Designing a minibinder against prephenate dehydrogenase

A lone phenylalanine is the only aromatic residue at this site on prephenate dehydrogenase. Around it lies a mostly helical surface where leucines and valines mix with glutamines and lysines. The binder is a 63-residue protein that presents two helices to that surface.

Target sequence: MQAIIEKLNENLKVVYRQALDADKKLDELQQQGHGKFASLFTKDAGFGFEAKRFKPYVLDVAADVDALSKSEQLDEEQLKKTVFKLQQLLQLLATFK

Starting binder: DEEEEEERERSKRVLRARLKSLRRQKEEARSLFEESGIDKEDIMEFINLYDSLMEIVRMMMSL

Every structure and outcome here is a computer model's view of the interface, not a laboratory measurement. Edits always change the binder, and each variant is built from and compared with the incumbent, the best design so far.

1. Binder L22, in helix 1, rests against target Q87, and M59, in helix 2, against target A3, I4 and K7. Is binding preserved, improved, or reduced following L22I+M59L? Prediction: Improved. I22 keeps Q87, while L59 keeps I4 and K7 but leaves A3. Elsewhere, binder D42 gains a salt bridge with target K97. Branched, less flexible side chains may settle better here, though neither edit can be credited alone. Both carry forward.

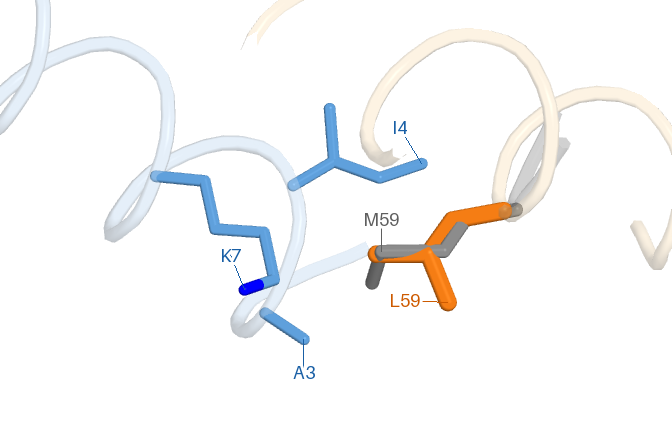
M59L beside target A3, I4 and K7, with the old side chain gray, the new one orange and target residues blue. Here and below, any dashes link polar atoms that lie close in one sampled model; only those that persist from model to model count as bonds in the text.

2. Binder Q25, in helix 1, hydrogen-bonds to target Q87 and Q91, and Y50, in helix 2, lies against target L90. If I introduce Q25S+Y50F, does binding go down? Prediction: Yes, it drops. S25 keeps both hydrogen bonds but no longer lies against Q87, and F50 adds contact with Q91. Serine may cover too little surface, but the edits are not separated here. The incumbent stays.

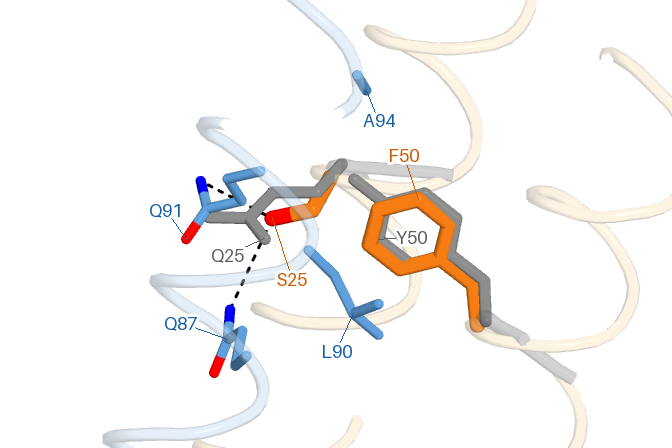
Q25S+Y50F with target Q87, L90, Q91 and A94.

3. Along binder helix 2, F46 touches target Q18, L93, A94 and K97; L53 touches V83, L86, Q87 and L90; and M60 touches L79, K80 and V83. What word describes the binding consequence of F46M+L53Y+M60L? Prediction: Decline, and a large one. The model cannot place this variant reliably. Tyrosine may be too bulky for the largely nonpolar space around binder position 53, though any of the edits could be responsible.

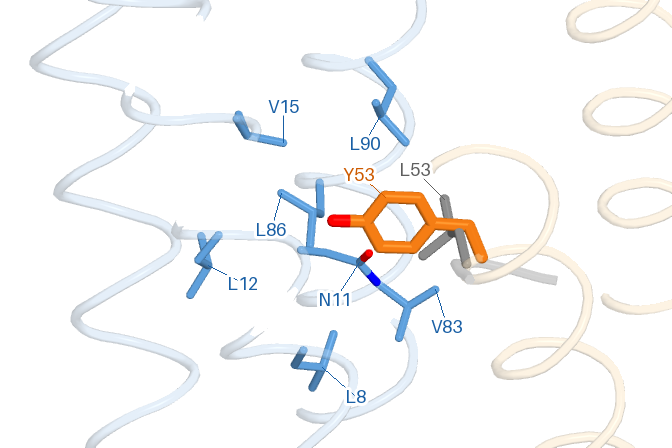
L53Y among target L8, N11, L12, V15, V83, L86 and L90.

4. Binder Q25 bonds to target Q87 and Q91. Binder F33, later in helix 1, covers target A94 and K97, which F46 also contacts along with Q18 and L93. Does Q25D+F33L+F46Q preserve, improve, or reduce binding? Prediction: Improved. D25 keeps the hydrogen bond to Q87, L33 stays against K97, and Q46 hydrogen-bonds to Q18. Binder L32 also reaches target T95. An amide may suit this partly polar spot better than a ring, but the gain belongs to the set. All three edits join the incumbent.

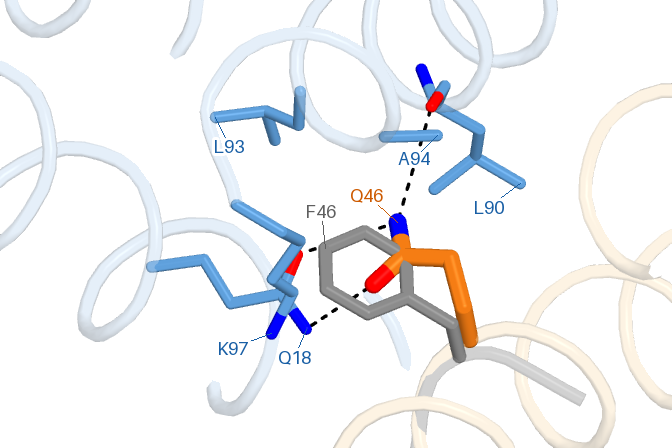
F46Q with target Q18, L90, L93, A94 and K97.

5. In this incumbent, binder Y50 touches target L90 and hydrogen-bonds to the backbone of Q91. So if I introduce Y50F alone, does binding go down? Prediction: No, it goes up. F50 gives up the hydrogen bond and lies against both L90 and Q91, while binder L53 gains contact with L90. A hydroxyl is costly to strip of water, and removing it probably lets the ring seat better. The loss in variant 2 may therefore reflect Q25S or the different background. Y50F is kept.

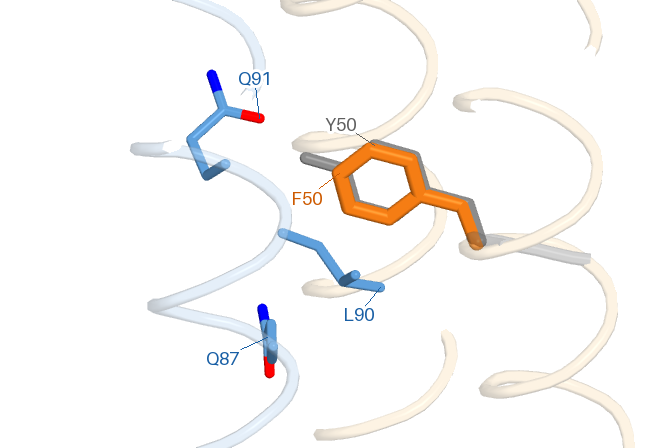
Y50F beside target Q87, L90 and Q91.

6. Binder F50 sits against target L90 and Q91, and L59 against target I4 and K7. What does F50Y+L59V do to binding? Prediction: Decline, a steep one. Y50 regains its backbone hydrogen bond, V59 reaches only I4, and binder L32, L33 and I38 lose their contacts with target T95 or K97. Undoing the previous gain likely explains part of the drop, and the shorter valine may add to it.

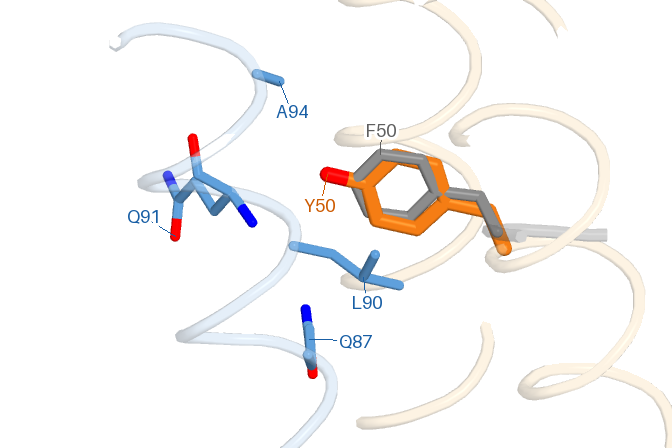
F50Y with target Q87, L90, Q91 and A94.

7. Binder R18, in helix 1, lies across target V83 and F84, the lone phenylalanine, and hydrogen-bonds to Q87. Is binding preserved, improved, or reduced following R18G? Prediction: Reduced. Glycine makes no lasting contact with the target. It offers neither arginine's long carbon stem nor its polar tip, and it may also loosen the helix.

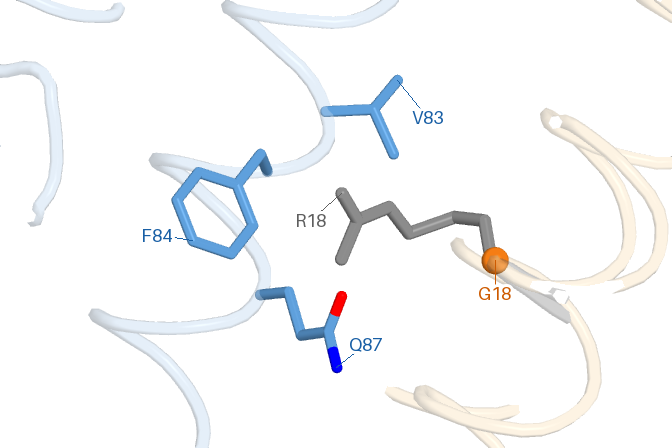
R18G beside target V83, F84 and Q87.

8. Late in helix 1, binder L32 touches target T95, and L33 touches target A94 and K97. If I introduce L32K+L33M, does binding go down? Prediction: No, it holds about steady. K32 loses hold of the target, while M33 keeps both of leucine's partners. The T95 contact seems dispensable, and methionine appears to be an adequate nonpolar substitute. With no clear gain, the incumbent stays.

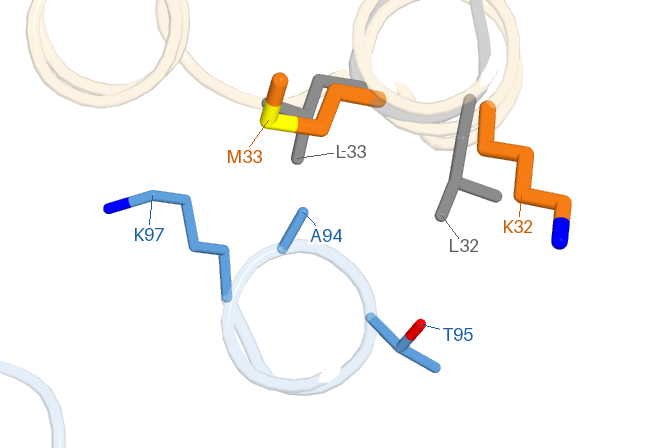
L32K+L33M near target A94, T95 and K97.

9. Binder Q46 hydrogen-bonds to target Q18 and the backbone of L90, and touches A94. Binder F50 and L53 both meet target L90, with L53 also reaching V83, L86 and Q87. What word sums up the effect of Q46N+F50Y+L53Y on binding? Prediction: Decline, by a wide margin. No dependable bound arrangement emerges. L53Y again falls under suspicion, but asparagine also has less reach than glutamine, and F50Y reverses a favorable edit.

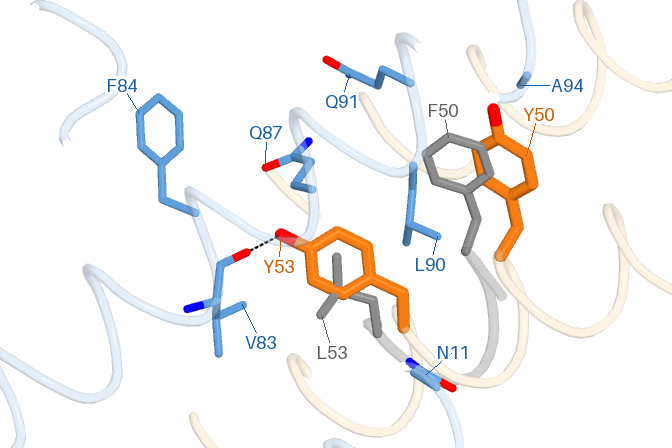
F50Y+L53Y among target N11, V83, F84, Q87, L90, Q91 and A94.

10. Binder L49, in helix 2, nestles among target N11, V14, V15 and L90. Is binding preserved, improved, or reduced by L49V? Prediction: Greatly reduced. V49 misses V15, and binder L32, L33 and E45 lose contacts with target T95 or K97. New contacts from binder D42 to target R17 and Q18 do not compensate. Valine is probably too short to fill this space, and it is also less suited to a helix.

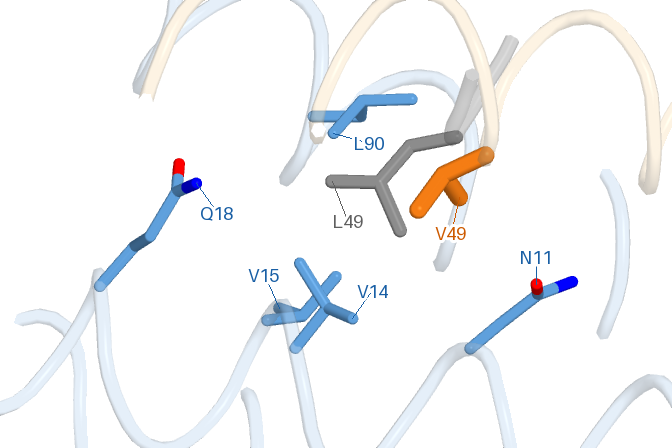
L49V among target N11, V14, V15, Q18 and L90.

11. Binder E28, in helix 1, only grazes target Q91, while I56, in helix 2, rests on target K7 and L8. So if I introduce E28D+I56V, does binding go down? Prediction: No, it stays much the same. D28 falls out of contact, and V56 retains K7 and L8. Binder L59 picks up target A3 as F50 loses Q91. A slightly smaller nonpolar residue seems acceptable at position 56. Neither edit is kept.

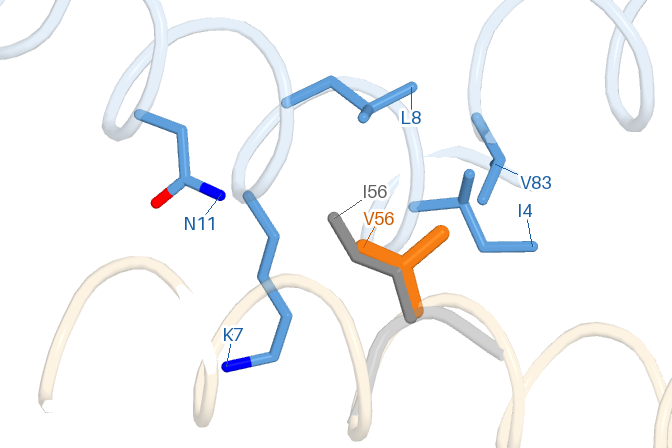
I56V with target I4, K7, L8, N11 and V83.

12. Binder D25 hydrogen-bonds to target Q87 and touches Q91. What is the binding consequence of D25E? Prediction: None to speak of. E25 keeps those interactions and also leans against Q87, while binder F50 loses contact with Q91. Either acid can apparently accept the glutamine's hydrogen bond. The incumbent keeps D25.

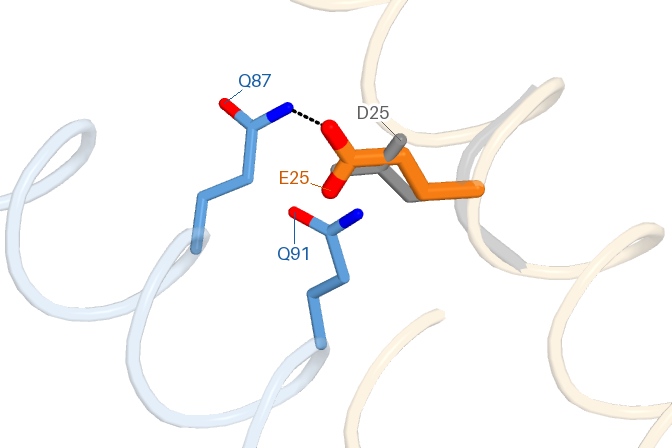
D25E beside target Q87 and Q91.

13. Binder R18 covers target V83 and F84 while bonding to Q87. Is binding preserved, improved, or reduced following R18H? Prediction: Reduced. Histidine keeps the same partners and the hydrogen bond, so the contacts do not explain the loss. Arginine's length or positive charge may matter, since both histidine and glycine lack them.

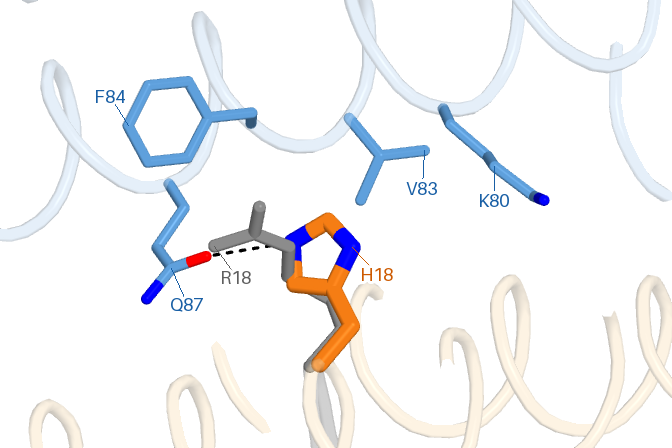
R18H with target K80, V83, F84 and Q87.

14. In helix 1, binder S11 hydrogen-bonds to target E76 and K80, and R18 engages V83, F84 and Q87. In helix 2, binder E45 forms salt bridges with target R17 and K97, bonds to Q18 and touches V14. If I introduce S11T+R18Q+E45D, does binding go down? Prediction: Yes, it drops sharply. Binder T11 and Q18 only brush the target, and D45 has no stable partner. These conservative-looking edits probably disturb the reach and geometry that polar bonds need, though their shares are unknown.

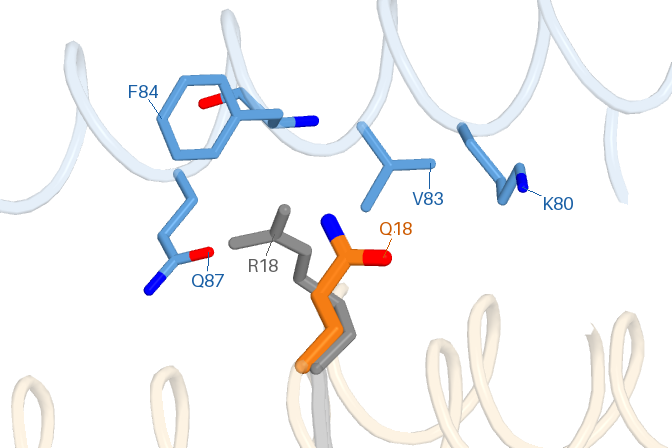
R18Q beside target K80, V83, F84 and Q87.

15. Binder L33 lies against target A94 and K97, and I56 against target K7 and L8. What word describes the binding consequence of L33R+I56V? Prediction: Decline, a large one. R33 loses touch with the target, while V56 keeps its partners. Since I56V was tolerated in variant 11, L33R is the likelier cause, perhaps because it replaces a nonpolar contact with a positive charge near K97.

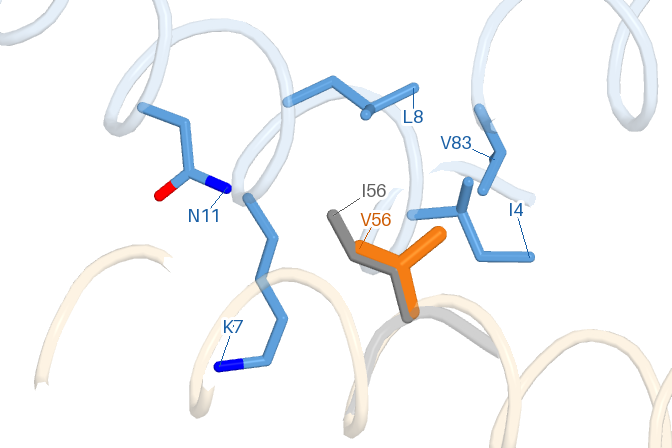
I56V among target I4, K7, L8, N11 and V83.

16. Binder Q46 bonds to target Q18 and the L90 backbone, E55 in helix 2 rests against target K7, and the terminal L63 touches target I4 and L74. Does Q46L+E55Y+L63Y preserve, improve, or reduce binding? Prediction: Greatly reduced. The model finds no convincing way to seat this variant. Leucine cannot make glutamine's side-chain hydrogen bonds, and the tyrosines remove a charge and add bulk, but no single cause is isolated.

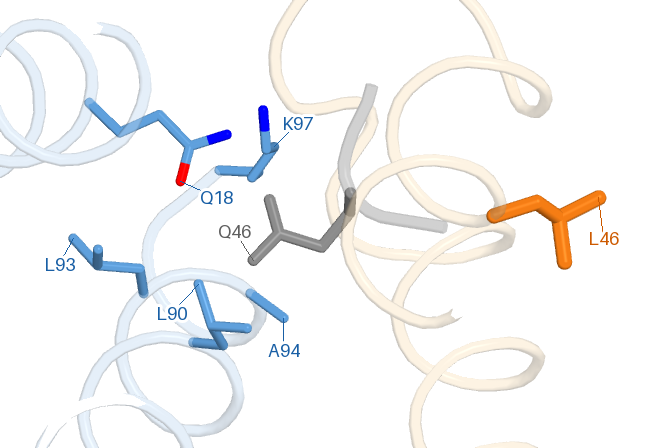
Q46L, laid onto the earlier design's pose, with target Q18, L90, L93, A94 and K97.

17. Binder E55 has target K7 as its only partner. So if I introduce E55L alone, does binding go down? Prediction: Yes, it drops steeply. The binder's placement becomes uncertain, which that modest contact hardly explains. Glutamate may supply a useful negative charge near the lysine, or keep this edge of the helix polar. Either idea also fits the variant containing E55Y.

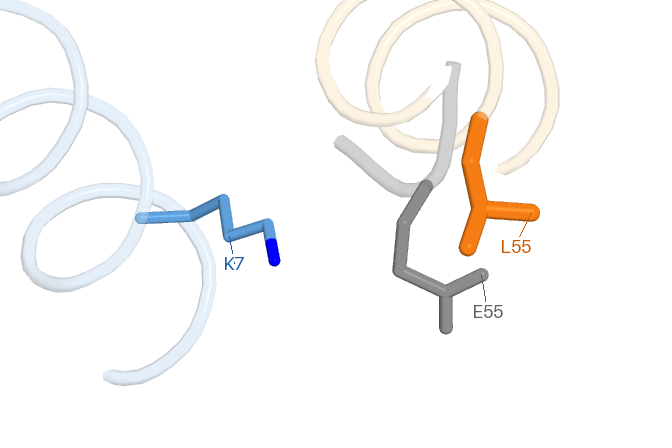
E55L beside target K7.

18. Binder I56 touches target K7 and L8, and L59 touches target I4 and K7. What does I56K+L59Y do to binding? Prediction: Decline, a severe one. The model yields no trustworthy complex. Lysine would bring a like charge close to K7 and into a nonpolar patch, while tyrosine may crowd I4. Either or both could be responsible.

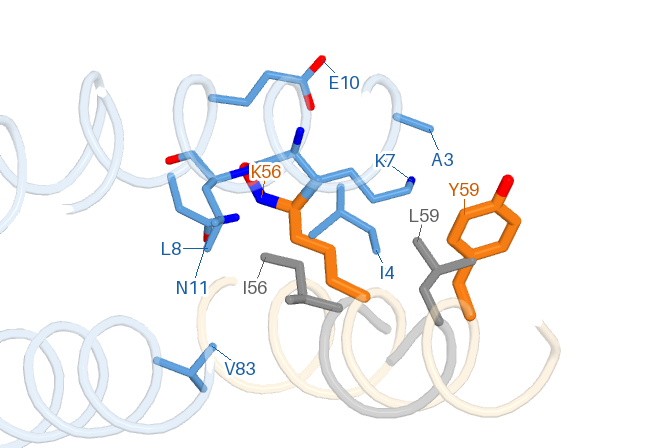
I56K+L59Y with target A3, I4, K7, L8, E10, N11 and V83.

The best design overall is variant 5, which carries L22I+Q25D+F33L+F46Q+Y50F+M59L. It is predicted to bind far better than the start, and its interface is modelled with confidence.

Final binder: DEEEEEERERSKRVLRARLKSIRRDKEEARSLLEESGIDKEDIMEQINLFDSLMEIVRLMMSL

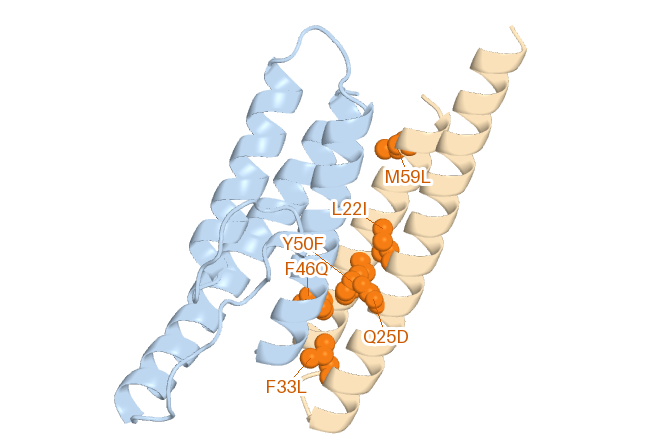
The whole final complex, with the target pale blue, the binder pale orange and side chains that differ from the start shown as orange spheres.

For this target, the predictions favor a nonpolar stripe along binder helix 2. Binder L49 reaches target V15, and F50 and L53 meet target L90. Isoleucine or valine at binder position 56 and leucine at 59 cover target L8, K7 and I4. In helix 1, position 33 suits a nonpolar residue such as leucine or methionine against target A94 and K97.

Around that stripe, the predictions favor polar side chains with the right reach: binder R18 across target F84, either acid at position 25 toward target Q87, E45 between target R17 and K97, Q46 toward target Q18, and E55 beside target K7. Binder positions 28 and 32 appear to matter less.

Single edits argue against shortening binder L49, replacing R18 with glycine or histidine, making position 55 nonpolar, or keeping the hydroxyl at 50. Combined edits suggest, less firmly, avoiding tyrosine at 53 or 59, valine at 59, a shorter acid at 45, and positive charges at 33 or 56, where target lysines lie close by.